# A nanobody on the strands of a sensor histidine kinase

The binder covers a surface of β-strands and adjoining loops, where acidic and basic side chains lie among hydrophobic ones. The target is an integral membrane sensor signal transduction histidine kinase from Enterobacteriaceae, possibly just one domain of it.

Target sequence: MLEELSLHEALHHLVNEFAFAERGIRCHFDYRLPTPPESETLVFTLYRLLQELLNNVCKHANASEVTILLCQRHARLYLEVHDNGSGISPQQQPGFGIQGMRERVSALGGELTLESLPGTRVIVNLPTNLQQTPL

Starting nanobody: DVQLQESGGGLVQAGGSLRLSCAASGSIDDLFAMGWWRQAPGKEREFVARISVEDRIELADSVKGRFTISIDSAENTLALQMNRLKPEDTAVYYCFAVSSGLYWGQGTQVTVSS

Modelled complex:
Amino acid sequence: MLEELSLHEALHHLVNEFAFAERGIRCHFDYRLPTPPESETLVFTLYRLLQELLNNVCKHANASEVTILLCQRHARLYLEVHDNGSGISPQQQPGFGIQGMRERVSALGGELTLESLPGTRVIVNLPTNLQQTPL
Amino acid sequence: DVQLQESGGGLVQAGGSLRLSCAASGSIDDLFAMGWWRQAPGKEREFVARISVEDRIELADSVKGRFTISIDSAENTLALQMNRLKPEDTAVYYCFAVSSGLYWGQGTQVTVSS
């Protein structure tokens, strides 16, 4: 899939697979990368992170809106997923895979930030020039 | 890392105004968003306002129409203009910033007397 599509097309496809409109959720995807990342690892990581984050949105049946922003600021990429649901506390994280995502992001030199209220907001940043740390 | 210093808190009568400031310093090239949370005695922290570098502003329903958030990009200074203050606005106000991580200030006390 990713080898045959641009990152933008692949992520758009992924978002459509969730069928948010059928779930009563208005979804807005704002893709602002001037150029796609060159690293295959970064591309796959962004795809998997978005997939996991959107799964979490669907688990919050109270949301009526979700926004997705992918942008670049200086040497870092930012992926933000924000819903207007009831929010989740850090203590609820085991069922949502937050720690696993944080570990994968940290291994690539990034950081995962969780803001509760209003709704749930997850912000992932990753360096555009990956310095991969061996596992 | 990012260091945040709040100022502008104090005692004000209900109906009055205060302007809070938060200066950001340190590793701020990657600054993505800044905002305010508050915590009243015996209560949990409550979101107040957030502004991102993508020009997105969010305000808690309880402060919409009374509070305004802005950022001076040249000075990396966040401001919260608080008008028509109510006793319910009494709290410690914490500045936060999102950049390479999530950073918090030490807080500034706002007290609104009736």

Every structure and binding outcome here is computed rather than measured. Numbering runs sequentially along each chain, not by an antibody scheme, and residues are the binder's unless assigned to the target. Each step modifies the reference, the best design so far, which is replaced only when a variant improves on it.

## The CDR1 and CDR2 loops

Q: Asp30 rests on target Arg76 and hydrogen-bonds through its backbone to target Tyr78. Phe32 lies against the target's Leu69, Tyr78, Glu80 and Ile123. Does p.Asp30Gln + p.Phe32Trp improve recognition?

A: No, predicted recognition worsens greatly, and the model finds no reliable placement. Tryptophan may be too bulky, but either substitution could be responsible.

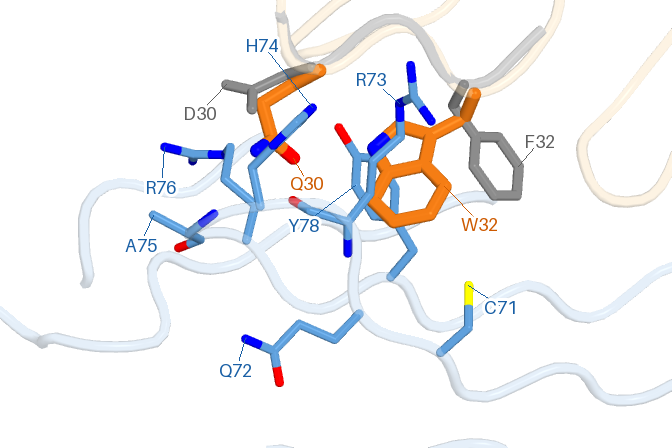
p.Asp30Gln + p.Phe32Trp overlaid on the earlier pose near target Arg73, His74, Arg76 and Tyr78, with old side chains gray, new ones orange and target residues blue. Throughout, dashed lines are the polar contacts of just the one model drawn; the description keeps to bonds found in a majority of the models.

Q: Arg50 forms salt bridges with target Glu80 and Glu115 and lies against the like-charged target Arg121. Does p.Arg50Trp bind more tightly than the reference?

A: No, far less tightly, by prediction, with no dependable pose. A bulky neutral ring probably cannot satisfy these carboxylates.

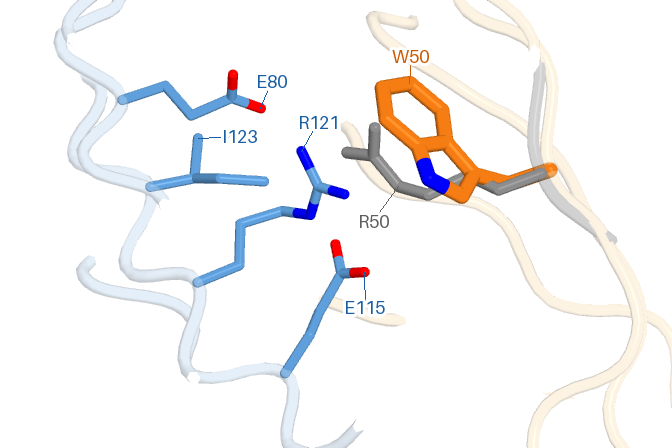
p.Arg50Trp overlaid on the earlier pose beside target Glu80, Glu115 and Arg121.

Q: Leu31 makes a backbone hydrogen bond to target Arg73. What's the verdict on p.Leu31Phe?

A: Favourable: predicted binding improves, and Phe31 is carried forward. The bond persists and Ser99 gains a backbone bond to target Tyr78, while Asp29 and Asp30 lose their earlier contacts. The loop may resettle, though the contacts hardly explain the gain.

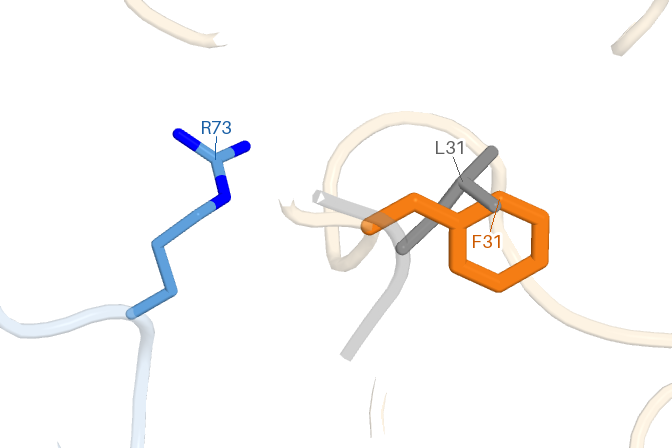
p.Leu31Phe beside target Arg73.

Q: Phe32 now touches the target's Leu69, Cys71, Tyr78, Glu80 and Ile123. How does p.Phe32Ile compare with the reference?

A: It probably underperforms by a wide margin. Isoleucine reaches only target Tyr78, and Ser99 loses its bond to target Asn125. A smaller, branched side chain apparently cannot cover this patch as a flat ring does.

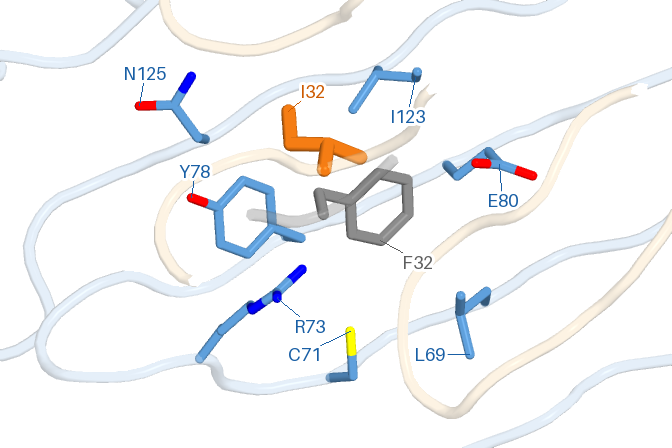
p.Phe32Ile among target Leu69, Tyr78, Glu80 and Ile123.

## CDR3 and the charged patch facing CDR2

Q: Leu102 leans on target Thr113. How does p.Leu102Gln affect the thermodynamic favourability of binding?

A: It goes up in the model, and Gln102 joins the reference. The contact remains, while Arg56 loses a salt bridge to target Asp30 and a like-charge approach to target Arg32. A polar amide may suit this edge, but the contacts offer no clear cause.

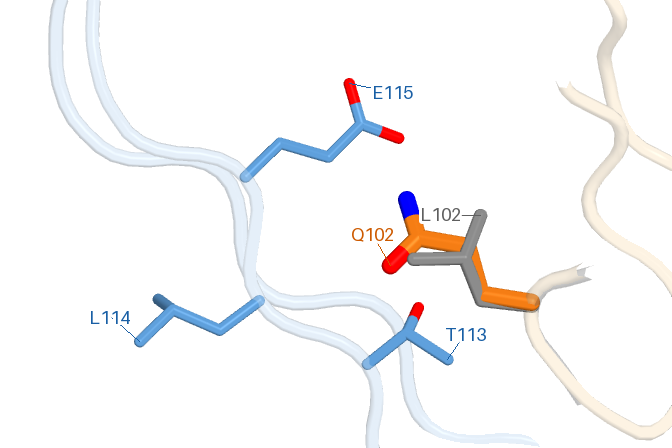
p.Leu102Gln near target Thr113 and Glu115.

Q: Phe31 bonds through its backbone to target Arg73, and Arg50 bridges target Glu80 and Glu115. Does p.Phe31Tyr + p.Arg50Val improve recognition?

A: No, computed recognition is far poorer, and the placement becomes uncertain. Short, uncharged valine plausibly leaves both glutamates without a partner, although Tyr31 may contribute.

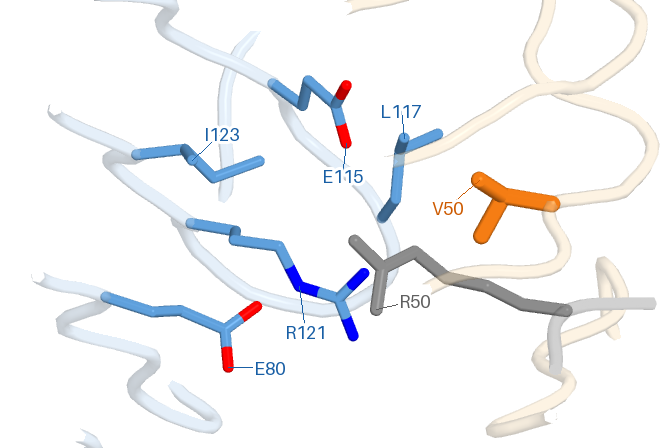
p.Arg50Val facing target Glu80, Glu115 and Arg121.

Q: Glu58 pairs with target Arg121, and Val98 lies near target Ile123. Does p.Glu58Lys + p.Val98His bind more tightly?

A: No, it is predicted to bind much less tightly, without a trustworthy pose. Lysine would bring a positive charge toward arginine, a likely penalty, but the histidine's share is unknown.

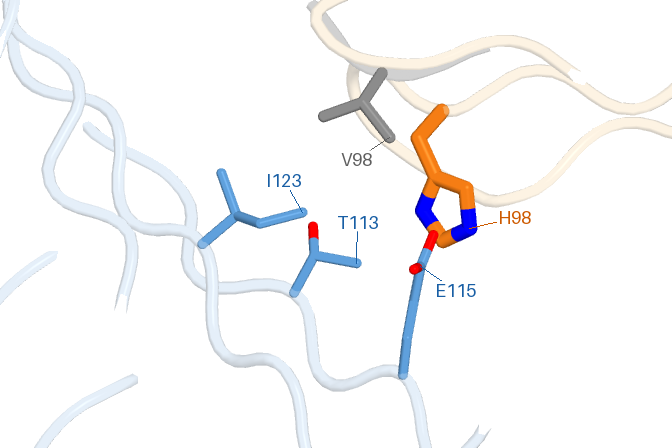
p.Val98His near target Thr113, Glu115 and Ile123.

Q: With Glu58 salt-bridged to target Arg121, what's the verdict on p.Glu58Tyr?

A: Unfavourable, with much weaker predicted binding. Tyrosine makes no lasting contact. Together with the lysine variant, this suggests that the position needs its negative charge.

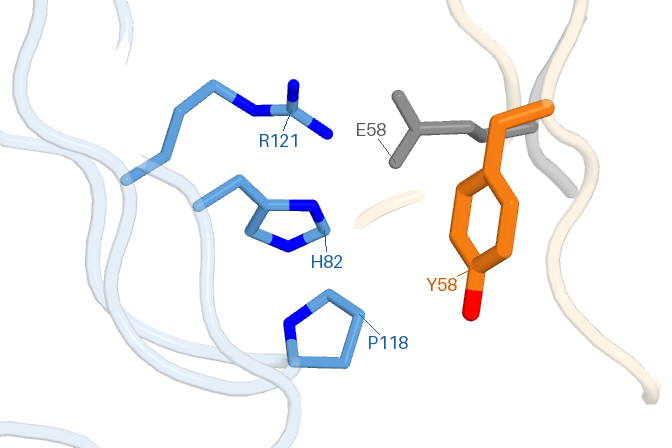
p.Glu58Tyr near target His82, Pro118 and Arg121.

Q: Phe31 still bonds to target Arg73, and Arg50 to both target glutamates. How does p.Phe31Tyr + p.Arg50Tyr compare with the reference?

A: It probably falls far short. Tyr31 keeps the backbone bond, and Tyr50 hydrogen-bonds to target Glu80 and touches target Arg121, but both salt bridges disappear. Lost charge would fit all three replacements of Arg50, though Tyr31 is never tested alone.

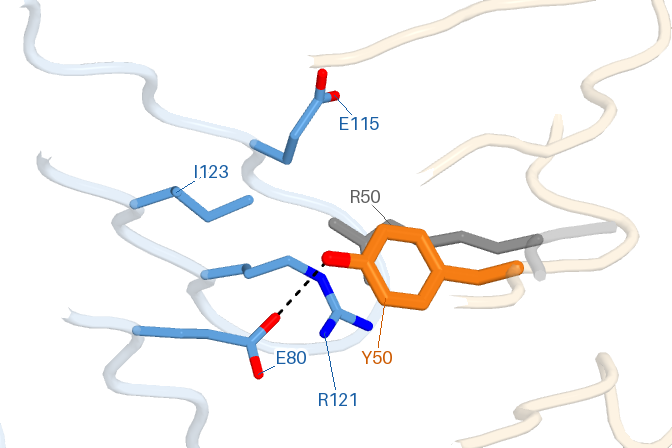
p.Arg50Tyr among target Glu80, Glu115 and Arg121.

## Around target His74 and Tyr78

Q: Ser99 makes backbone hydrogen bonds to target Tyr78 and Asn125. How does p.Ser99Ala affect the favourability of binding?

A: It is essentially unaffected in the model, so serine stays. Alanine keeps both bonds, which need no side-chain hydroxyl.

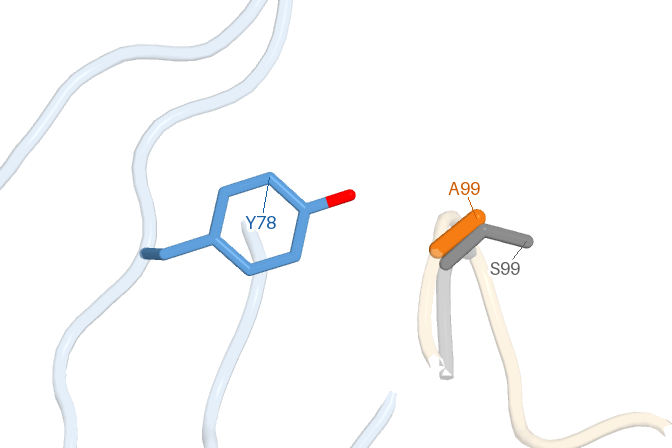
p.Ser99Ala beside target Tyr78.

Q: Asp30 now touches and hydrogen-bonds to target His74. Does p.Asp30Met improve recognition?

A: No; predicted recognition barely changes, and aspartate remains. Methionine keeps the packing without the bond, while Asp29 gains a backbone bond to the same histidine, perhaps compensating.

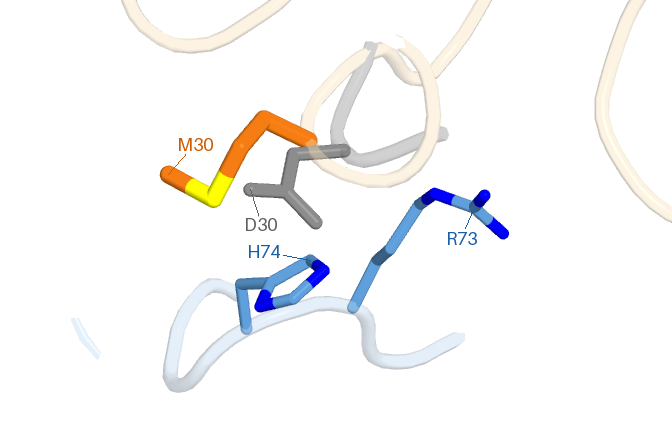
p.Asp30Met near target Arg73 and His74.

Q: Phe32 covers the patch around target Tyr78 and Glu80, and Ser100 bonds through its backbone to target Asn125. Does p.Phe32Tyr + p.Ser100Leu bind more tightly?

A: Yes, more tightly, the model predicts, and both substitutions are kept. Tyr32 retains most of the ring's packing and hydrogen-bonds to target Glu80, which loses its bridge to Arg50. Leu100 keeps the backbone bond and adds packing against target Arg76. Either new contact could explain the gain.

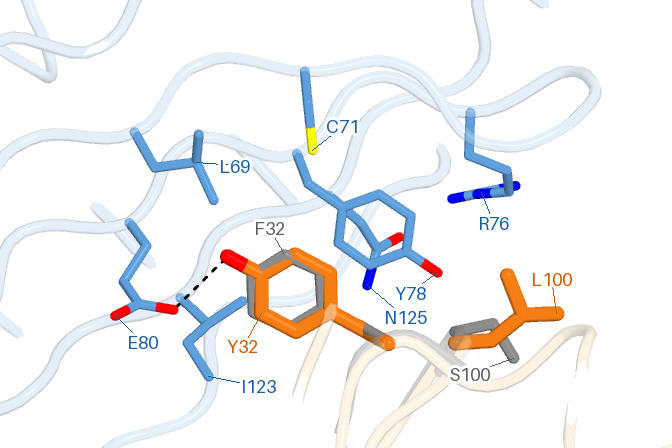
p.Phe32Tyr + p.Ser100Leu with target Arg76, Tyr78, Glu80 and Asn125.

Q: Ile28 has no persistent contact with the target. What's the verdict on p.Ile28Val?

A: Neutral. Predicted binding is about the same, and isoleucine stays. Valine makes no stable contact either, so the missing carbon presumably matters little.

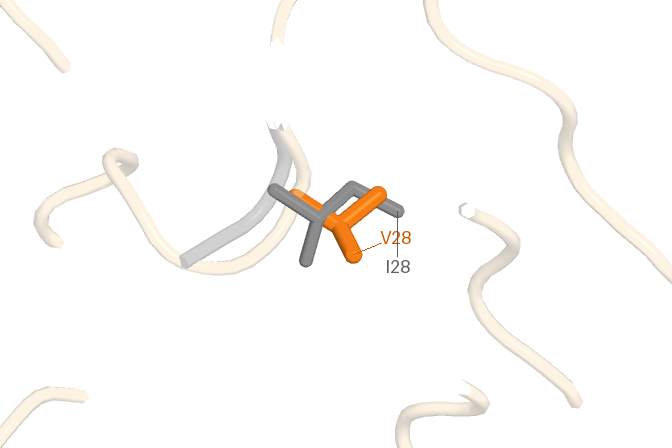
p.Ile28Val, with no target residue close enough to draw.

Q: Val53 sits against target Arg73. How does p.Val53Met compare with the reference?

A: It probably matches the reference, which keeps valine. Methionine also reaches target Cys71, but ordering a flexible side chain may offset that contact.

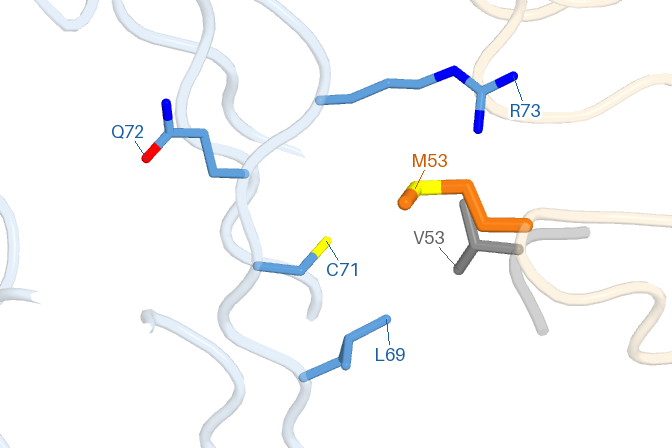
p.Val53Met near target Cys71 and Arg73.

## CDR3 along the target Thr113 strand

Q: Val98 grazes the target's Thr113, Glu115 and Ile123, and Gly101 skims its Glu111 and Thr113. Ser99 has backbone bonds to target Tyr78 and Asn125. How does p.Val98Leu + p.Ser99Pro + p.Gly101Arg affect the favourability of binding?

A: It goes up, by prediction, and all three enter the reference. Leu98 settles against target Thr113 and Ile123, and Arg101 against target Glu111, while Pro99 gives up both bonds and only brushes target Tyr78. Fuller packing or a stiffer loop may outweigh that loss, but no single substitution can be credited.

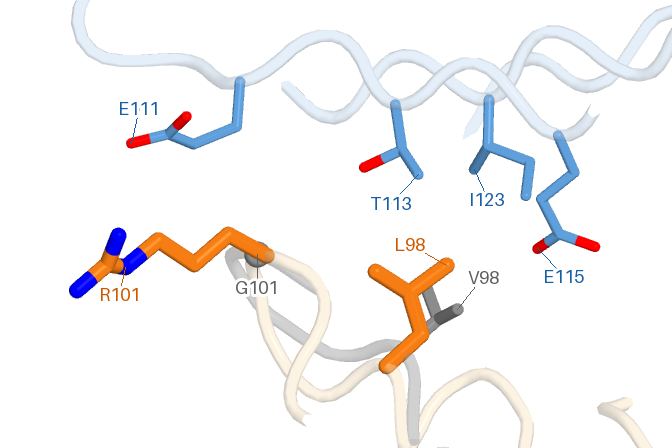
p.Val98Leu and p.Gly101Arg with target Glu111, Thr113 and Ile123.

Q: Glu54 forms a salt bridge with target Arg32, Phe96 rests on target Glu115, and Leu98 on target Thr113 and Ile123. Does p.Glu54Pro + p.Phe96Val + p.Leu98Phe improve recognition?

A: No, predicted recognition worsens. Pro54 still touches target Arg32 but cannot pair with its charge, Val96 loses contact, and Phe98 keeps leucine's partners. Gln102 gains a hydrogen bond to target Glu115, while Tyr32 stops packing against target Glu80. The lost bridge and packing are plausible causes that cannot be separated.

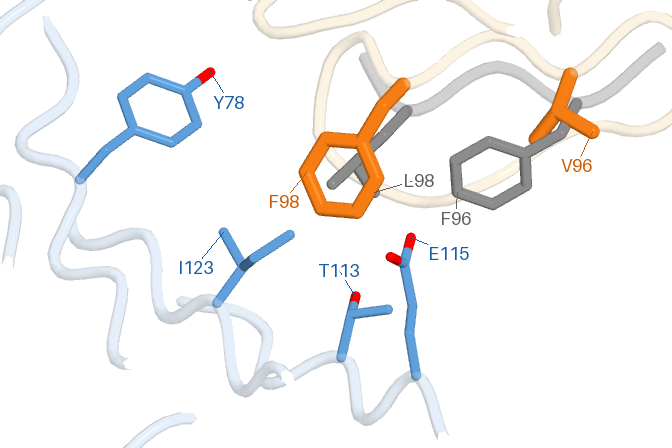
p.Phe96Val and p.Leu98Phe near target Thr113, Glu115 and Ile123.

## The whole interface

The best design carries p.Leu31Phe + p.Phe32Tyr + p.Val98Leu + p.Ser99Pro + p.Ser100Leu + p.Gly101Arg + p.Leu102Gln. It is predicted to bind far better than the starting nanobody, with a confidently modelled interface.

Final sequence: DVQLQESGGGLVQAGGSLRLSCAASGSIDDFYAMGWWRQAPGKEREFVARISVEDRIELADSVKGRFTISIDSAENTLALQMNRLKPEDTAVYYCFALPLRQYWGQGTQVTVSS

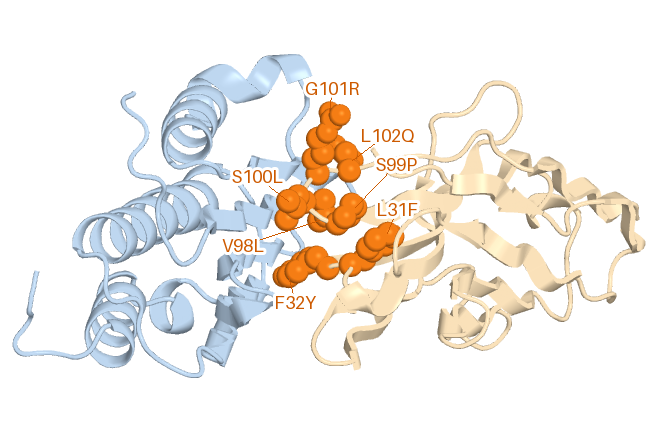
The final complex, with the target pale blue, the binder pale orange and side chains that differ from the start as orange spheres.

The predictions favour a phenylalanine or tyrosine ring at binder position 32, over target Tyr78 and Ile123, with tyrosine also bonding to target Glu80. They favour complementary charges in CDR2: Arg50 facing target Glu115, Glu58 facing target Arg121 and, less certainly, Glu54 facing target Arg32.

Phe31 and polar Gln102 each help on their own. In CDR3, the favoured combination has leucines at 98 and 100, Pro99 between them and Arg101 beside target Glu111, though these are tested only in groups. Positions 28, 30 and 53 tolerate the single substitutions tried.

The predictions argue against trading the ring at 32 for a smaller branched side chain, removing the positive charge at 50, and neutralising or reversing the negative charge at 58.